The target, elongation factor 1-beta from Candidatus Woesearchaeota, or possibly one domain of it: MGVMIVTLRIMPEGVEINLEPIKKRAVEIVTEFGGRGCKAELNEVAFGLKAIMLMFSVDEKLGSTEKLEKKIAAIKGVSSAEVTDLRRAIG

The starting design, an 87-residue minibinder: DLDDDEEIKENIEALIEWIEFLIRTEDNEEVRKVFEKFKELLEKVRENKEAYEEAEKELKKYEGFDDEYVSFLIELIEELFEKIKKR

Computed backbone of the complex, before any changes:
Amino acid sequence: MGVMIVTLRIMPEGVEINLEPIKKRAVEIVTEFGGRGCKAELNEVAFGLKAIMLMFSVDEKLGSTEKLEKKIAAIKGVSSAEVTDLRRAIG
Amino acid sequence: DLDDDEEIKENIEALIEWIEFLIRTEDNEEVRKVFEKFKELLEKVRENKEAYEEAEKELKKYEGFDDEYVSFLIELIEELFEKIKKR
């Protein structure tokens, strides 16, 4: 069994966007995709602008994360969602 | 084989990085301490893969711990140790 550790960065549309509902919905979308162990933190990327960083595991057999990225990018108030790191933890 | 040892080391490093993220993001002190222990066990096995037997004994002490992430990490770490054992 192959297990990958995924890091995904979510950029909000602007500094006044409430990040909590985005974070909650994004974790739900990751879980529905088949991701496990998802946690989130906020990283400041510019004055007042924070990115939401997600880190979680996926079974390698789940394939491309493109659909996951598109679903998260469709959340209201999200400018972008991109996998920024992918590392093998098992297999 | 050196490629197999390199792969195991890389697998351990990926798990350690994820556990470091879990430590930073976990609000429950008791759960966070378990994550720190698991990181410590993986660091020992990274240094010496033969330490996996002792690390597994320590890991099993946490099988009854009431936390979804702890249970999942035990599952993954045990799978990694099984890979080491078969080599």

The site was a face of the target's strands and adjoining loops. It had a largely nonpolar middle, including Val3, Ile5, Met53 and Met55, and charged residues such as Arg36, Lys39, Glu41 and Arg87 around it. The binder met this surface with its first and fourth helices. None of these binders was made or assayed, so every structure and binding effect is a prediction. Each round was compared with the template, the best design up to that point.

Round 1 changed Ala14 to Trp, which was predicted to destabilize the complex severely. The alanine had rested against target Ala89, whereas the variant could not be docked with confidence. An indole ring was probably too large for the space between the first helix and that strand.

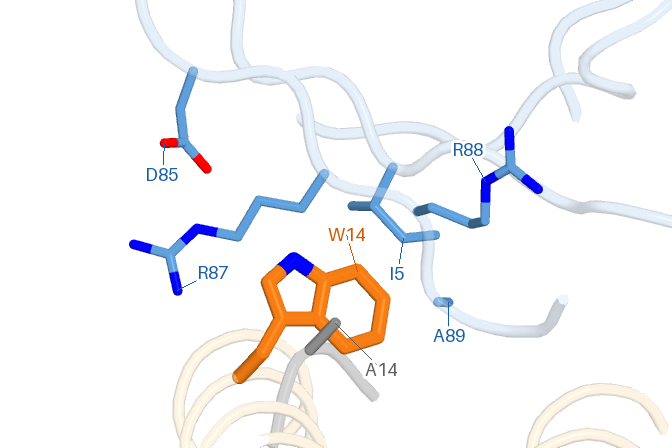
Ala14 to Trp near target Ile5, Arg87 and Ala89, with the old side chain gray, the new one orange and target residues blue. Here and below, any dashes link polar atoms that lie close in one sampled model; the text follows the consensus of the predictions, so the two can differ.

In round 2, Lys83 to Glu was expected to enhance affinity. The lysine had only grazed target Gly91, and the glutamate only grazed Ile90. Binder Asn11 even lost a hydrogen bond to the backbone of target Arg88, so the contacts did not explain the gain. This variant became the template.

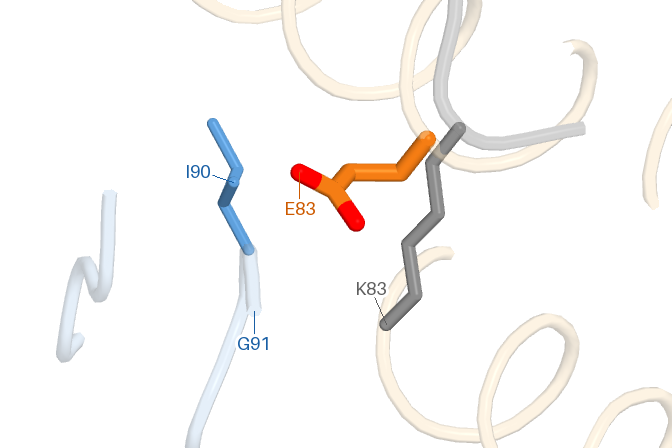
Lys83 to Glu beside target Ile90 and Gly91.

Round 3 combined Leu15 to Lys, Phe21 to Tyr and Leu22 to Glu, and the predicted effect was strongly negative. The original side chains had covered target Ala89, the strand from Lys39 to Glu41, and Met53 and Met55. With all three made more polar, no reliable binding arrangement emerged, perhaps because charged and polar groups are costly to bury.

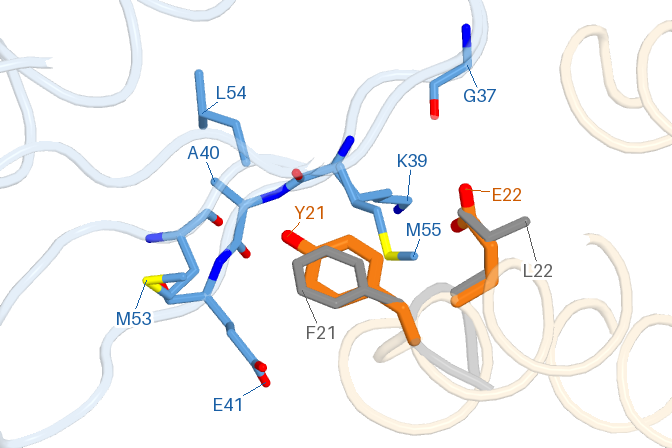
Phe21 to Tyr and Leu22 to Glu, overlaid on the earlier design's pose, near target Lys39, Glu41, Met53 and Met55.

Ala14 to Gly, Leu15 to Phe and Glu26 to Asp, made together in round 4, left predicted affinity essentially unchanged. Glycine gave up the alanine's packing on target Arg87 and Ala89, while phenylalanine reached Ile90 as well as Ala89. Aspartate kept the salt bridge to target Lys39. Losses and gains may have canceled, and the template was retained.

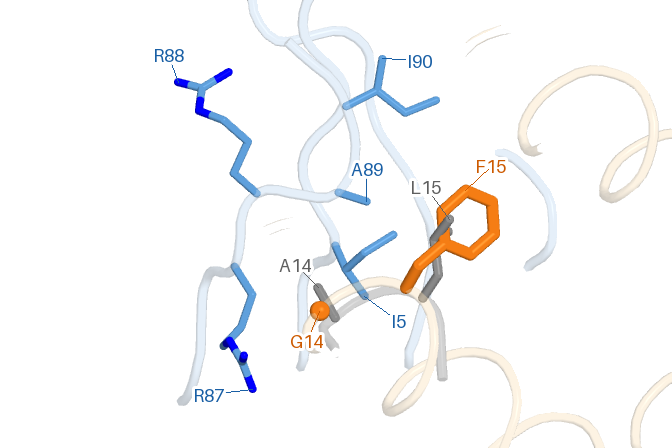
Ala14 to Gly and Leu15 to Phe against target Arg87, Ala89 and Ile90.

Round 5 introduced Glu17 to Asp, Leu22 to Tyr and Leu76 to Val, a set computed to be about neutral. The shorter acid still paired with target Arg87 and no longer lay near the like charge of Asp85. Tyrosine stayed against target Lys39 and added a hydrogen bond to the Gly37 backbone, but valine lost Val3 and held only Ile90. None was carried forward.

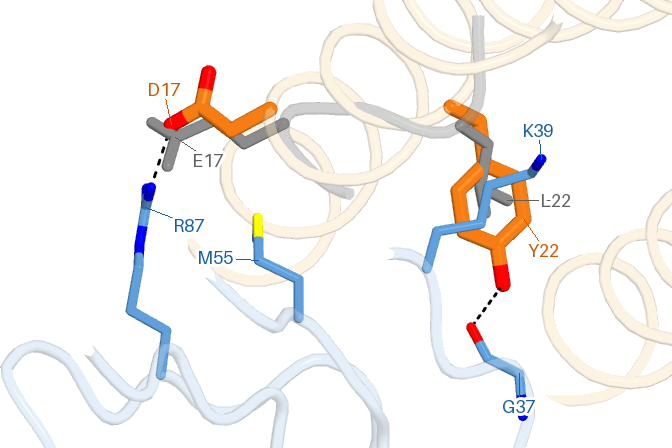
Glu17 to Asp and Leu22 to Tyr with target Gly37, Lys39, Met55 and Arg87.

Leu15 to Pro, in round 6, was predicted to diminish binding greatly. Proline still touched target Ala89, although binder Ala14 lost its contact with that residue. Proline has no amide hydrogen to donate within a helix, so the likely cause was strain in the first helix, which carried much of the interface.

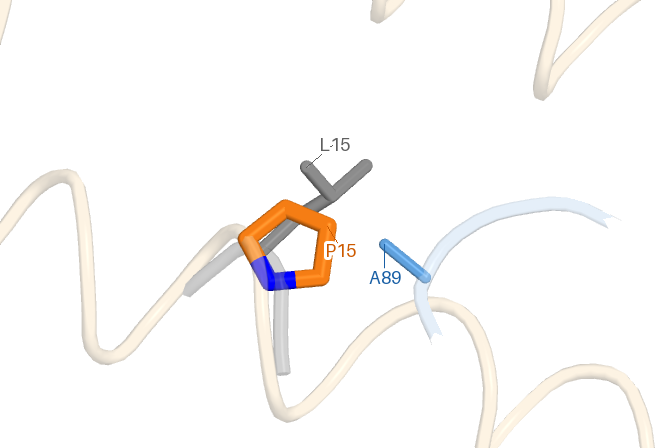
Leu15 to Pro next to target Ala89.

Round 7 tested Phe21 to Tyr alone, and it was computed to be highly unfavorable. Phenylalanine had packed against target Lys39, Ala40, Glu41, Met53 and Met55. Tyrosine formed hydrogen bonds to the backbone of Lys39, Glu41 and Met53, but lost the packing on Ala40 and Met53. The new bonds apparently could not repay the cost of fitting a hydroxyl into this spot.

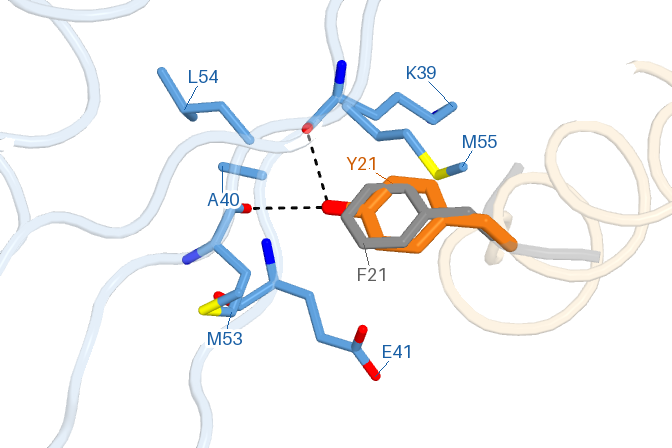
Phe21 to Tyr among target Lys39, Ala40, Glu41, Met53 and Met55.

Round 8 brought Leu22 to Lys, Glu75 to Asp and Glu83 to Asp, which together were expected to reduce affinity sharply. The lysine bonded to the backbone of target Gly37 but placed a positive side chain against Lys39. Shortening residue 75 broke its salt bridge with target Arg36, and residue 83 remained at the fringe. Charge repulsion and the lost bridge could both have contributed.

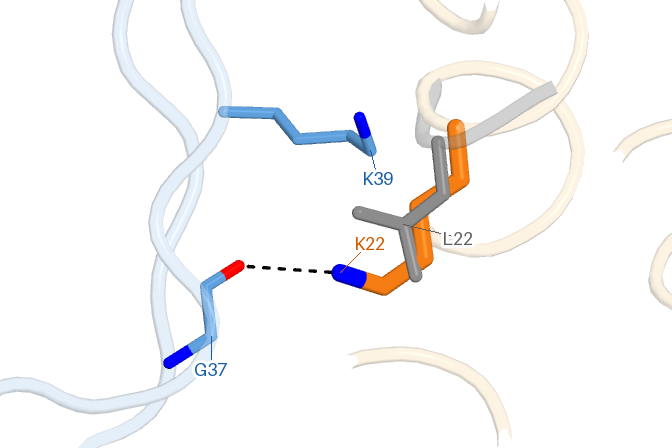
Leu22 to Lys beside target Gly37 and Lys39.

For Asn11 to Lys, Phe21 to Trp and Glu75 to Arg, in round 9, the predicted effect was large and negative. Lysine added contacts with target Arg88 and Gly91, and tryptophan kept all of the phenylalanine's partners while reaching Leu54. Arginine, however, turned the salt bridge with target Arg36 into a meeting of like charges. That repulsion or crowding by the larger ring may have outweighed the added contacts.

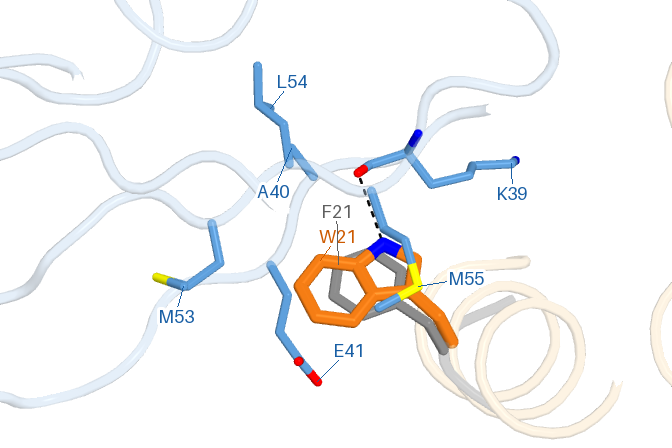
Phe21 to Trp against target Lys39, Glu41, Met53, Leu54 and Met55.

Round 10 changed Phe21 to Ile and was predicted to destabilize the complex markedly. Isoleucine reached only target Glu41 and Met55, and binder Thr25 and Glu26 both lost hold of target Lys39. Hydrophobicity alone was evidently insufficient, and the position seemed to need the broad, flat shape of a phenyl ring.

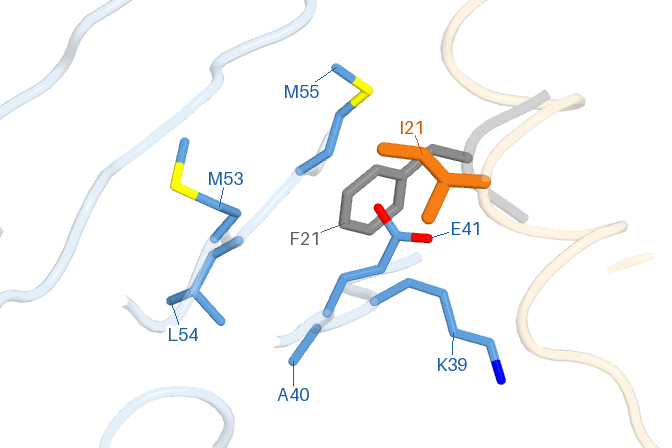
Phe21 to Ile with target Lys39, Ala40, Glu41, Met53 and Met55.

In round 11, Glu10 to Ala, Thr25 to Trp and Phe72 to Tyr were jointly computed to be very unfavorable. Residue 10 scarcely met the target in either form. Tryptophan hydrogen-bonded to target Glu41 but gave up Lys39, and tyrosine bonded to Ser57 but gave up Gly37. As in round 7, packing had been traded for hydrogen bonds, though no single substitution could be blamed.

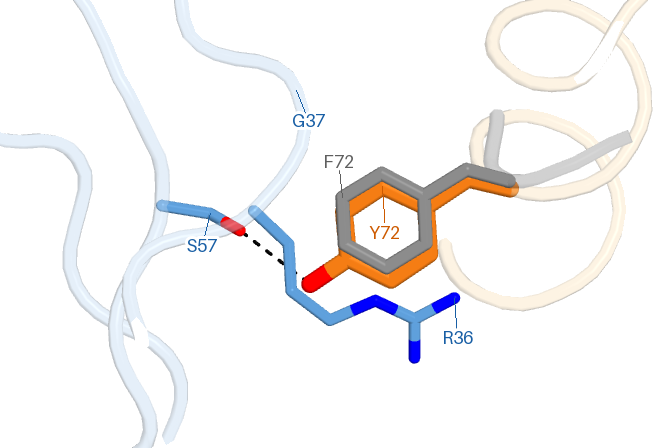
Phe72 to Tyr near target Arg36, Gly37 and Ser57.

Round 12 combined Asn11 to His, Tyr69 to Asp and Glu79 to Ser, and was predicted to boost binding. Histidine packed on target Arg88 as well as Ala89. Aspartate largely withdrew from the tyrosine's contacts with target Gly37, Cys38 and Lys39, and serine kept Ile90 but released Met1. Binder Glu17 gained packing on target Met55, and Trp18 on Phe56 and Ser57, while Glu75 lost its bridge to Arg36. The first helix may have seated better, but the credit could not be divided. All three substitutions entered the template.

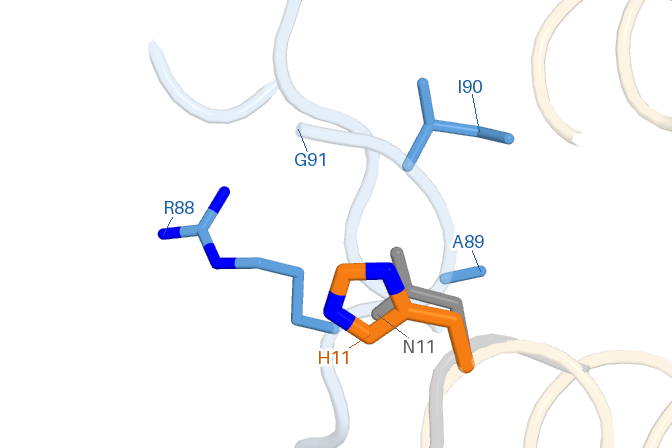
Asn11 to His beside target Arg88, Ala89, Ile90 and Gly91.

Glu75 to Gln, in round 13, had no appreciable predicted effect. In the new template the glutamate only brushed target Arg36, and glutamine made no lasting contact. There was apparently little interaction left to lose, and Glu75 stayed.

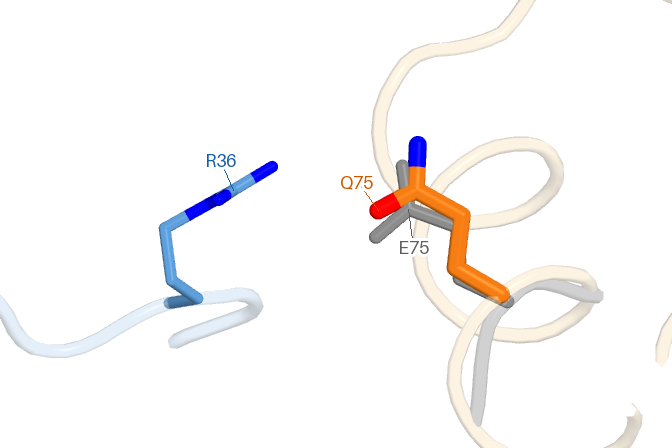
Glu75 to Gln near target Arg36.

Round 14 made Leu22 to Glu on its own, a substitution expected to reduce affinity. Glutamate still packed on target Lys39 and added a salt bridge to it, while binder Trp18 lost target Phe56. Binder Glu26 already paired with that lysine in the template, so a second acid may have been worth less than leucine's nonpolar cover.

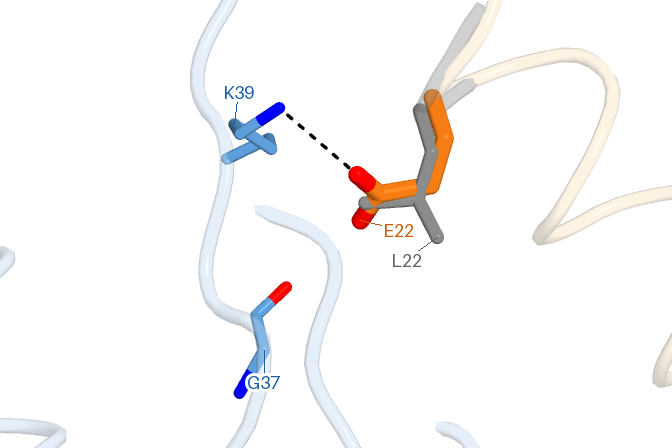
Leu22 to Glu beside target Gly37 and Lys39.

With Arg24 to Phe, in round 15, the predicted effect was negative. The ring lay against target Glu41 but could not reproduce arginine's salt bridge, and binder Phe21 lost contact with target Met53. This acidic edge appeared to prefer a complementary charge to extra nonpolar surface.

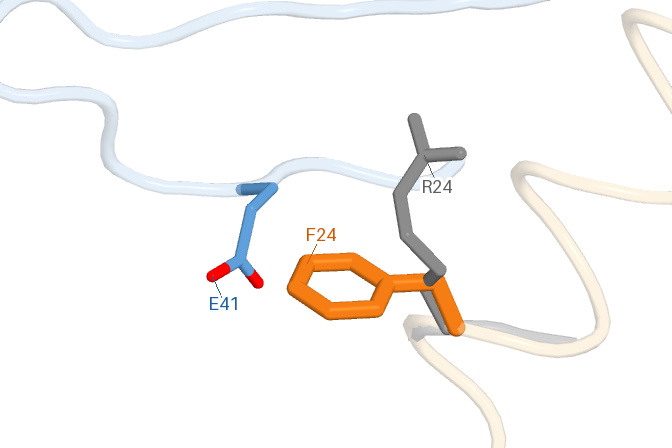
Arg24 to Phe against target Glu41.

Round 16 joined Glu17 to Ala, Arg24 to Asn and Leu76 to Val, and was predicted to diminish binding. The shorter residues at 17 and 24 hardly reached the target, removing the salt bridges to Arg87 and Glu41. Valine shifted from target Val3 to Ile90. Since that substitution had been part of a neutral set in round 5, the lost bridges were the likelier cause.

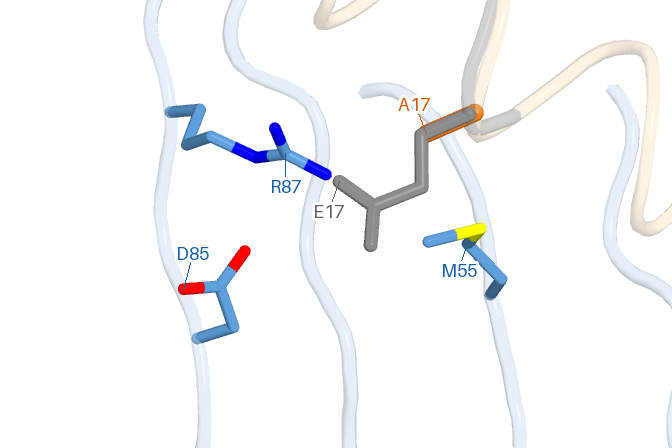
Glu17 to Ala near target Met55, Asp85 and Arg87.

In round 17, Trp18 to Leu was computed to be neither favorable nor unfavorable. Leucine kept target Ile5 and Met55 but relinquished Gly37, Phe56 and Ser57. Binder Phe72 picked up target Gly37 and Glu75 regained its bridge to Arg36, which may have compensated, although Glu26 lost its bridge to Lys39. The template kept tryptophan.

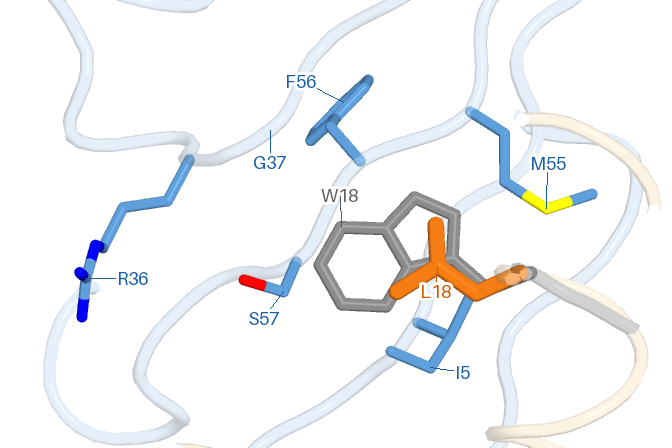
Trp18 to Leu among target Ile5, Gly37, Met55, Phe56 and Ser57.

Round 18 combined Phe21 to Tyr, Leu22 to Val and Thr25 to Phe, and was expected to reduce affinity substantially. Valine stayed on target Lys39, and the new phenylalanine spread across Lys39, Ala40 and Glu41. Tyrosine again exchanged packing on target Ala40 and Met53 for backbone hydrogen bonds. Round 7 suggested that this alone could account for the loss.

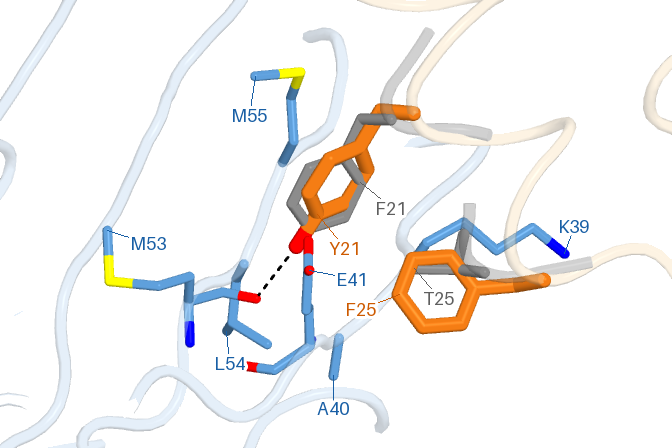
Phe21 to Tyr and Thr25 to Phe along target Lys39, Ala40, Glu41, Met53 and Met55.

Ser79 to Pro, in round 19, was predicted to destabilize the complex considerably. Serine had packed on target Ile90, whereas proline held no consistent contact. Across the interface, binder Glu17, Trp18 and Glu26 each lost an interaction too, suggesting that a distorted fourth helix had disturbed the whole fit.

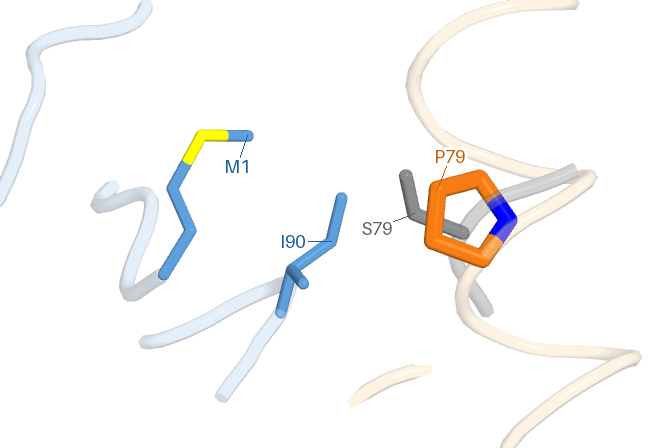
Ser79 to Pro near target Met1 and Ile90.

The best design overall was the template from round 12, carrying Asn11 to His, Tyr69 to Asp, Glu79 to Ser and Lys83 to Glu. It was predicted to bind far better than the starting design, with a confidently modelled interface in which Glu83 hydrogen-bonded to the backbone of target Gly91.

Its sequence: DLDDDEEIKEHIEALIEWIEFLIRTEDNEEVRKVFEKFKELLEKVRENKEAYEEAEKELKKYEGFDDEDVSFLIELIESLFEEIKKR

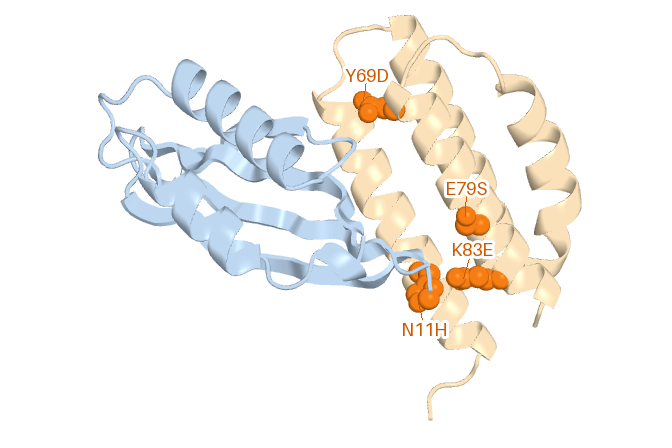
The final complex, with the target pale blue, the binder pale orange and side chains that differ from the start as orange spheres.

For this target, the predictions favored an interface carried by the binder's first helix and centered on Phe21, lying across target Lys39 to Glu41, Met53 and Met55. Every variant that replaced this ring fared much worse. Around it they favored a small residue at 14, a nonpolar one at 15 against target Ala89, tryptophan or leucine at 18 over Ile5 and Met55, and an uncharged side chain at 22 against Lys39. At the rim, the preferred pattern was an acid at 17 for target Arg87, arginine at 24 for Glu41 and an acid at 26 for Lys39.

The fourth helix added packing through Phe72 and Leu76. Glu83 was favored over lysine, and His11, Asp69 and Ser79 were favored as a set. The predictions argued against proline in either contacting helix, bulk at 14 and, less certainly, positive charges facing target Arg36 or Lys39. They also gave no reason to trade well-fitted nonpolar packing for an extra hydrogen bond or salt bridge.